Biochemist: A tryptophan sits among the strands of this site on the target, Pseudomonas glutathione S-transferase N-terminal domain-containing protein 1. The binder is a nanobody, numbered sequentially along its chain.

Target: MAHLIRISDVPRARWIALRDQLAADGWTLIRGGGLDHSWATLHRGEPVIEMQWDNWTEGEITYAQEQAGLIEAQLPEDIRALPKAP

Starting nanobody: QVQLQESGGGLEQAGDSLRLSCAASGLTFSTLASGWFRQAPGKEREFVAYIFGLSGRTYYTNSVKGRFTISRDNAKNTVYLQMNSLKPEDTAVYYCARYVAIGTGGTNGAKVYWGQGTQVTVSS

How do they meet?

Structural biologist: That tryptophan, W39, lies against the nanobody's Y50 and F52. CDR2 also hydrogen-bonds to target E50, while CDR3 reaches target I30 and H43. Every structure and binding outcome here is computed, not measured.

Biochemist: How does Y to D at position 99, in CDR3, affect the favourability of binding?

Structural biologist: It goes down in the prediction. The aspartate still touches target I30, as the tyrosine does, and hydrogen-bonds to target H43. But the binder's G109 loses its backbone bond to H43, and its R57 loses a salt bridge to target D54. A small charged group seems a poor substitute for the ring.

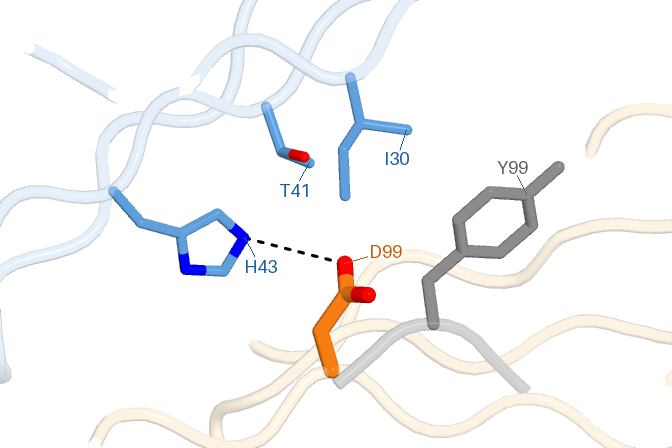
Y to D at position 99 near I30, T41 and H43, with the old side chain gray, the new one orange and target residues blue. Only one of the repeated predictions is pictured each time, with dashes for its possible hydrogen bonds; only those that persist from model to model count as bonds in the text.

Biochemist: Does binding survive Y to H at position 50 with F to H at position 52?

Structural biologist: Yes, it is predicted to be about the same. Both CDR2 histidines keep a ring against target W39, and H52 trades contact with target T41 for a hydrogen bond to Q52. We keep the starting sequence as the working design.

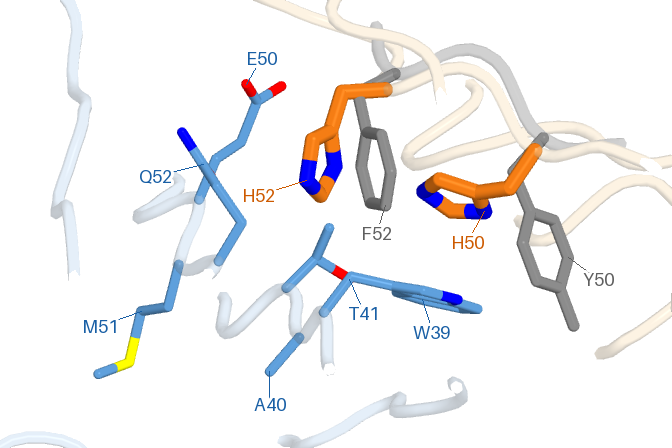
Y to H at position 50 and F to H at position 52, near target W39, T41, E50 and Q52.

Biochemist: Briefly: G to S at position 109, and binding?

Structural biologist: It improves predicted binding, so this becomes the working design. Either residue bonds to target H43 through its backbone. Elsewhere, binder A33 now meets W39 and Y59 meets D54, though R57 loses its salt bridge there. Serine may steady CDR3 by restricting its backbone.

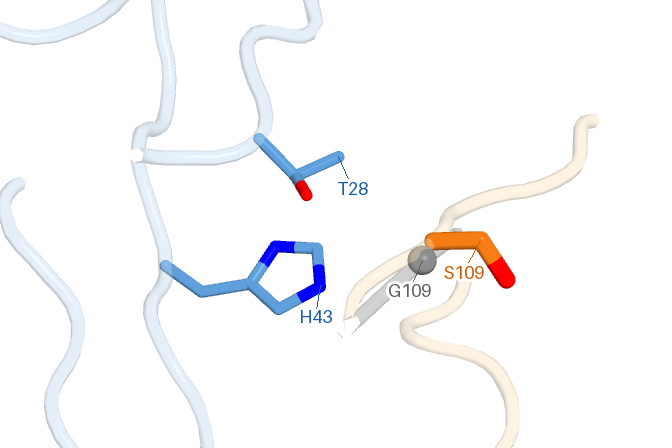
G to S at position 109, near target T28 and H43.

Biochemist: Does L to Q at position 32, with S to H at position 109, make a better binder?

Structural biologist: No, a worse one in the model. In CDR1, leucine rests on target I30, T41 and V48, whereas glutamine finds no stable partner. Histidine loses the bond to target H43 and only grazes T28. Either mutation could be responsible.

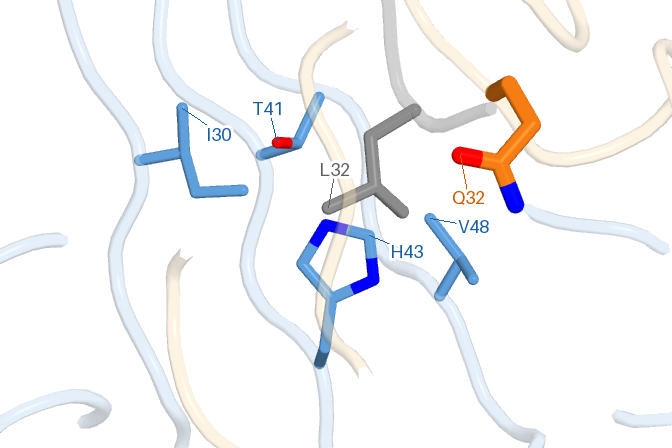
L to Q at position 32, near target I30, T41, H43 and V48.

Biochemist: With N to L at position 108 and A to L at position 110, does the mutant bind less or more avidly than the working design?

Structural biologist: Far less avidly, by prediction. In CDR3, N108 hydrogen-bonds to target T28 and the backbone of H43 and G45, while leucine merely leans on H43. Position 110 touches target I30 either way. The lost bonds are a plausible cause, but the mutations aren't separated.

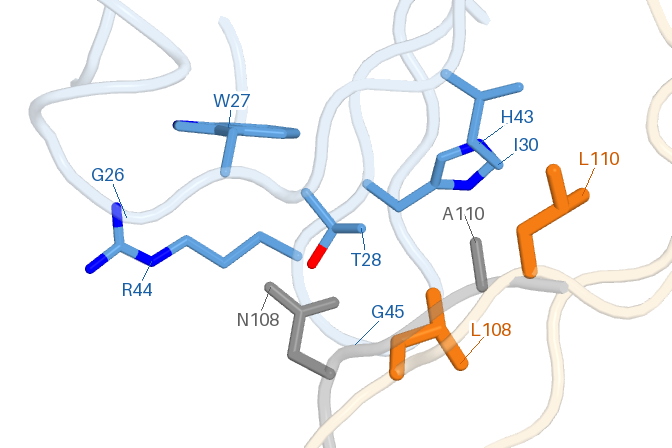
N to L at position 108 and A to L at position 110, near target T28, I30, H43, R44 and G45.

Biochemist: What does A to L at position 33 do to the favourability of binding?

Structural biologist: It is essentially unaffected in the model. Both side chains reach from CDR1 to target W39, and gains elsewhere come with losses. There seems to be room for leucine, but we keep alanine.

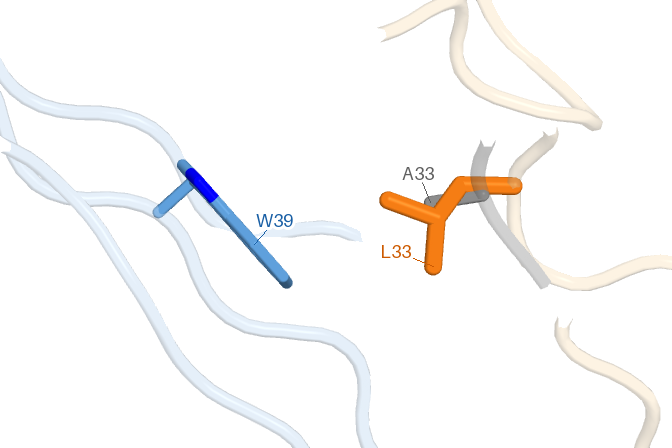
A to L at position 33, beside target W39.

Biochemist: Does binding come through F to N at position 52 intact?

Structural biologist: No, predicted binding weakens sharply. Phenylalanine spans target W39, T41, E50 and Q52. Asparagine hydrogen-bonds to E50 but leaves the others. Since histidine keeps W39 and is tolerated, covering that tryptophan probably matters more than a new polar bond.

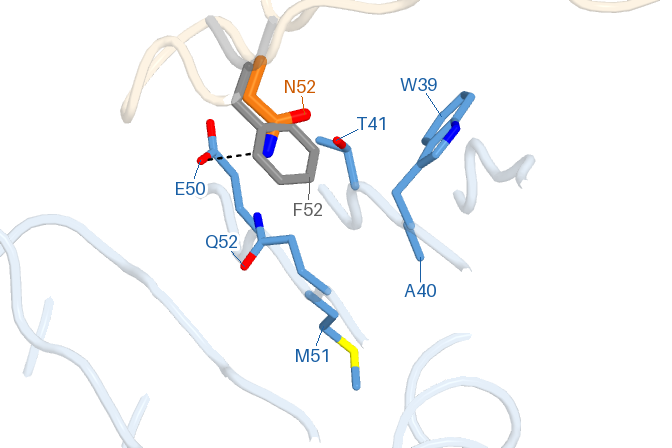
F to N at position 52, near target W39, T41, E50 and Q52.

Biochemist: In short, L to F at position 32?

Structural biologist: It impairs modelled binding. The ring keeps leucine's partners and adds target H43, yet binder A33 comes off W39. The extra bulk may keep CDR1 from settling.

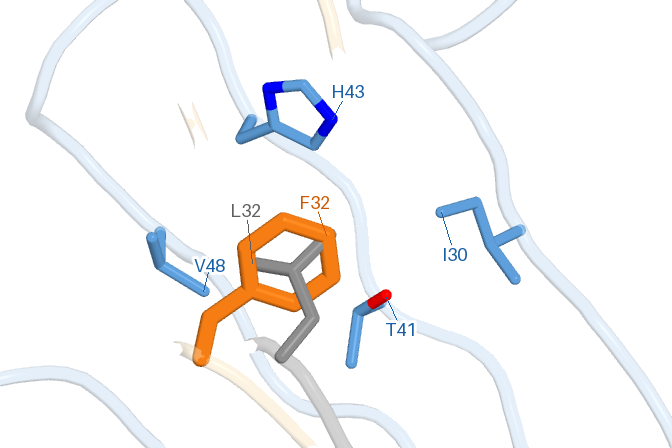
L to F at position 32, near target I30, T41, H43 and V48.

Biochemist: Is the nanobody a better binder with A to Q at position 110?

Structural biologist: No, it is predicted to be worse. Glutamine keeps alanine's contact with target I30 and adds T28, so the contacts don't explain it. Perhaps a long polar group sits poorly beside isoleucine.

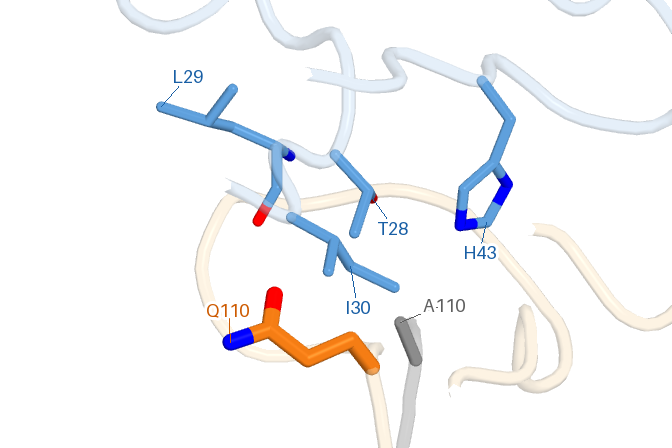
A to Q at position 110, near target T28 and I30.

Biochemist: Does S to P at position 55 bind less or more avidly?

Structural biologist: About equally avidly, in the model. Serine bonds to target E50 through both backbone and side chain. Proline can donate neither bond and only brushes target L4, but binder G53 picks up a backbone bond to E50, which may compensate. Serine stays.

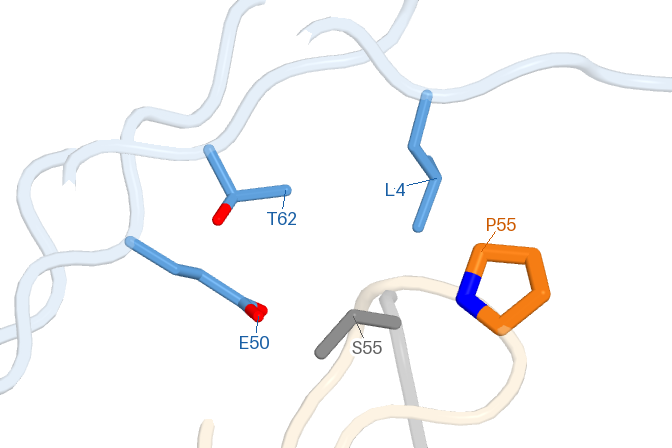
S to P at position 55, near target L4, E50 and T62.

Biochemist: How does the favourability of binding respond to L to A at position 32?

Structural biologist: It goes up in the prediction, and alanine joins the working design. It keeps only target T41, giving up I30 and V48, while binder R57 and Y59 gain contact with Q52, and N108 with T28. With phenylalanine faring worse, I infer that a small residue here lets the other loops seat better.

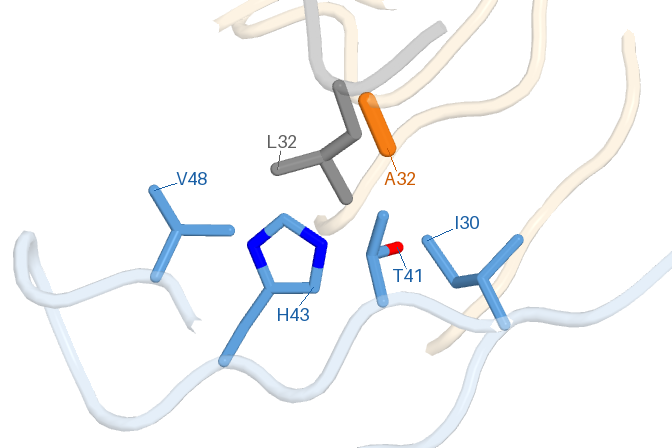
L to A at position 32, near target I30, T41, H43 and V48.

Biochemist: Does binding survive S to T at position 55?

Structural biologist: It weakens greatly in the model. Threonine keeps serine's bonds to target E50 and adds contact with T62, but the whole nanobody shifts, taking A32 off T41, A33 off W39 and framework F47 off H37. Proline is tolerated, so the trouble may be threonine's branched shape rather than size alone.

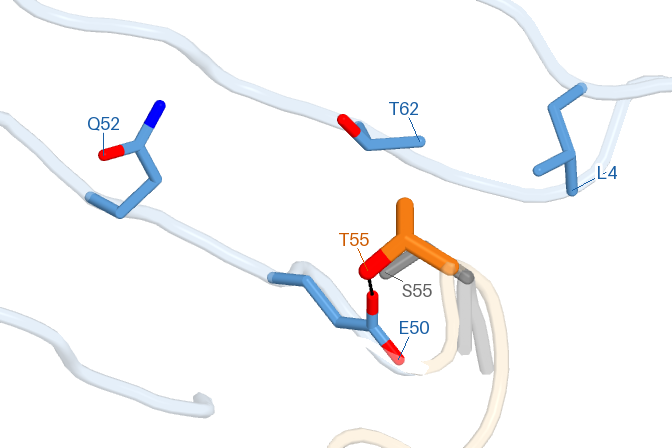
S to T at position 55, near target L4, E50, Q52 and T62.

Biochemist: Briefly: F to I at position 52?

Structural biologist: No real effect on predicted binding. Isoleucine holds the same partners, target W39 and E50, so an aromatic ring seems optional provided the tryptophan stays covered. We retain phenylalanine.

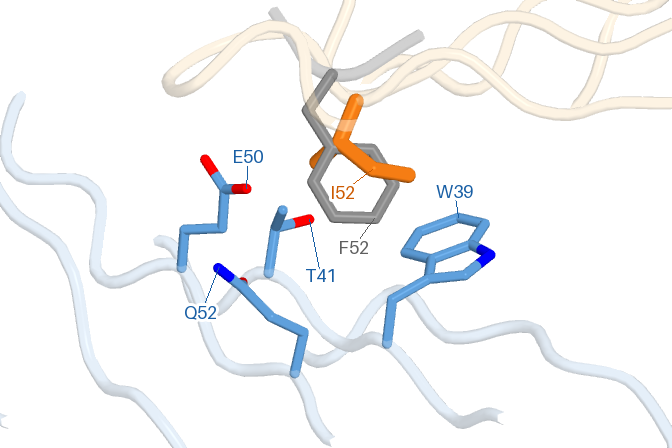
F to I at position 52, near target W39 and E50.

Biochemist: Does Y to L at position 99 make a better binder?

Structural biologist: No, a much worse one, by prediction. Tyrosine now spans target I30 and W39, whereas leucine touches I30 and H43. Binder A101 also leaves H43, and N108 loses its backbone bond to T28. Being nonpolar is apparently not enough; the ring may also support CDR3.

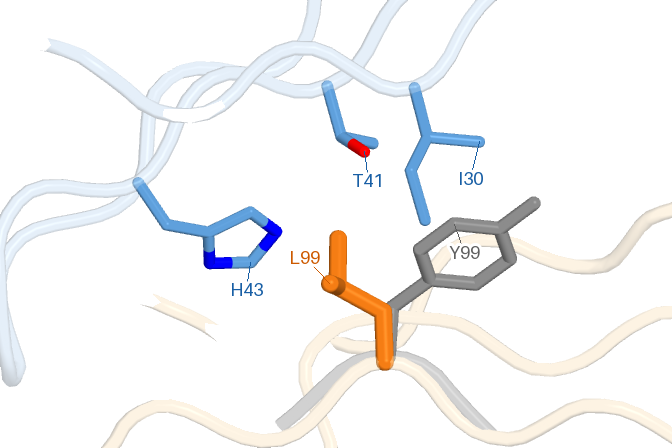
Y to L at position 99, with the old binder laid onto the new pose, near target I30, T41 and H43.

Biochemist: Would L to Y at position 54 bind less or more avidly than the working design?

Structural biologist: Far less avidly, the model says. This CDR2 leucine nestles among target L4, E50, T62 and Y63. Tyrosine keeps the backbone bond to E50 and reaches V48, but abandons L4, T62 and Y63. It is probably too long for that niche.

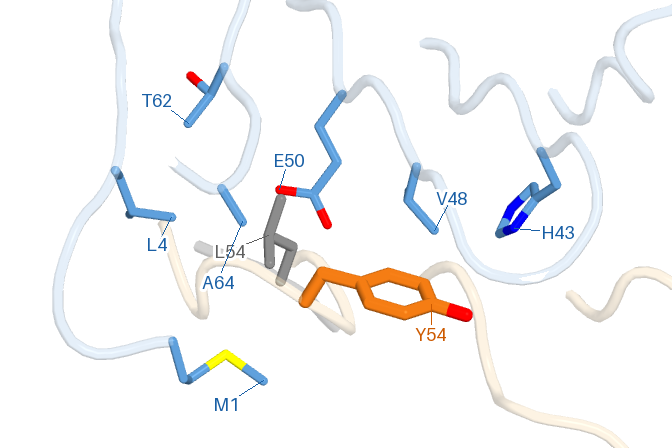
L to Y at position 54, near target L4, V48, E50 and T62.

Biochemist: How is the favourability of binding affected by G to Y at position 53?

Structural biologist: It is about unchanged in the prediction. Both residues only skim target E50, so the ring presumably lies outside the interface. Glycine stays.

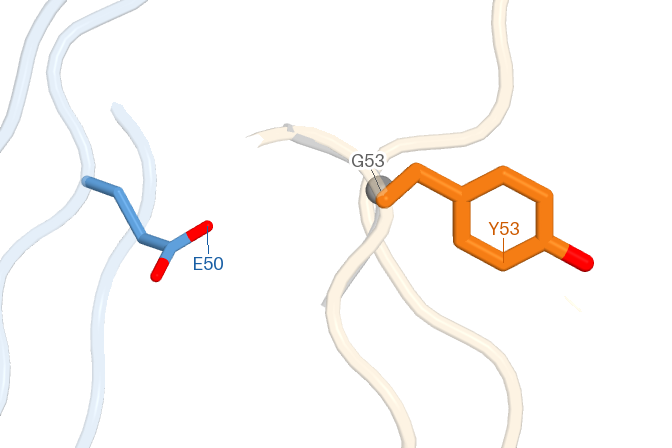
G to Y at position 53, near target E50.

Biochemist: Does binding survive A to L at position 33 with R to S at position 57?

Structural biologist: Yes, and it is predicted to improve, so both enter the working design. Position 33 still touches target W39. In CDR2, arginine bonds to target Q52 and E60 but puts its positive charge near target R6. Serine hydrogen-bonds to R6 instead, while binder Y50 and Y59 gain bonds to Q52 and D54. Relieved repulsion is a likely reason, since leucine alone is neutral, though in an earlier design, and serine is never tested alone.

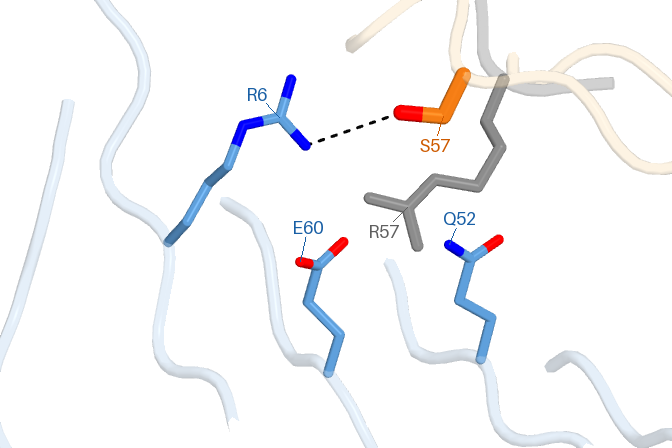
R to S at position 57, near target R6, Q52 and E60.

Biochemist: In brief, Y to R at position 99?

Structural biologist: It severely impairs predicted binding. Tyrosine lies on target I30 and W39, but with arginine no reliable pose emerges, so I can't describe new contacts. A charged group probably suits that nonpolar surface poorly.

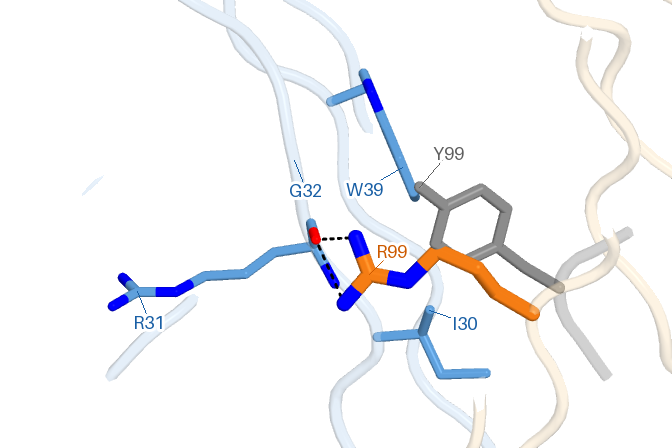
Y to R at position 99, near target I30 and W39.

Biochemist: Which design comes out best overall?

Structural biologist: The one with L to A at position 32, A to L at position 33, R to S at position 57 and G to S at position 109. It is predicted to bind far better than the start, with a confidently modelled interface.

Final nanobody: QVQLQESGGGLEQAGDSLRLSCAASGLTFSTALSGWFRQAPGKEREFVAYIFGLSGSTYYTNSVKGRFTISRDNAKNTVYLQMNSLKPEDTAVYYCARYVAIGTGGTNSAKVYWGQGTQVTVSS

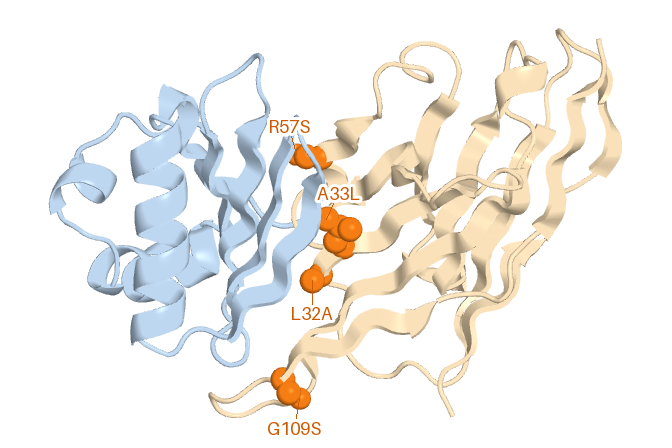
The whole final complex, target pale blue and binder pale orange, with side chains that differ from the start as orange spheres.

Biochemist: So what does this target want from a binder?

Structural biologist: The predictions favor covering target W39 with binder positions 33, 50, 52 and 99. Position 52 accepts phenylalanine, isoleucine or histidine, while 99 prefers tyrosine to every replacement tried. They favor leucine at 54 against target L4 and Y63, with CDR2 hydrogen-bonding to E50, and probably asparagine at 108 for its bonds to T28 and the R44–G45 loop. Small residues do best elsewhere: alanine at 32 and 110, serine at 109, and serine at 57 facing target R6. They argue against bulk at 32, asparagine at 52, tyrosine at 54, threonine at 55, glutamine at 110, either charge at 99 and, more tentatively, a positive charge beside R6.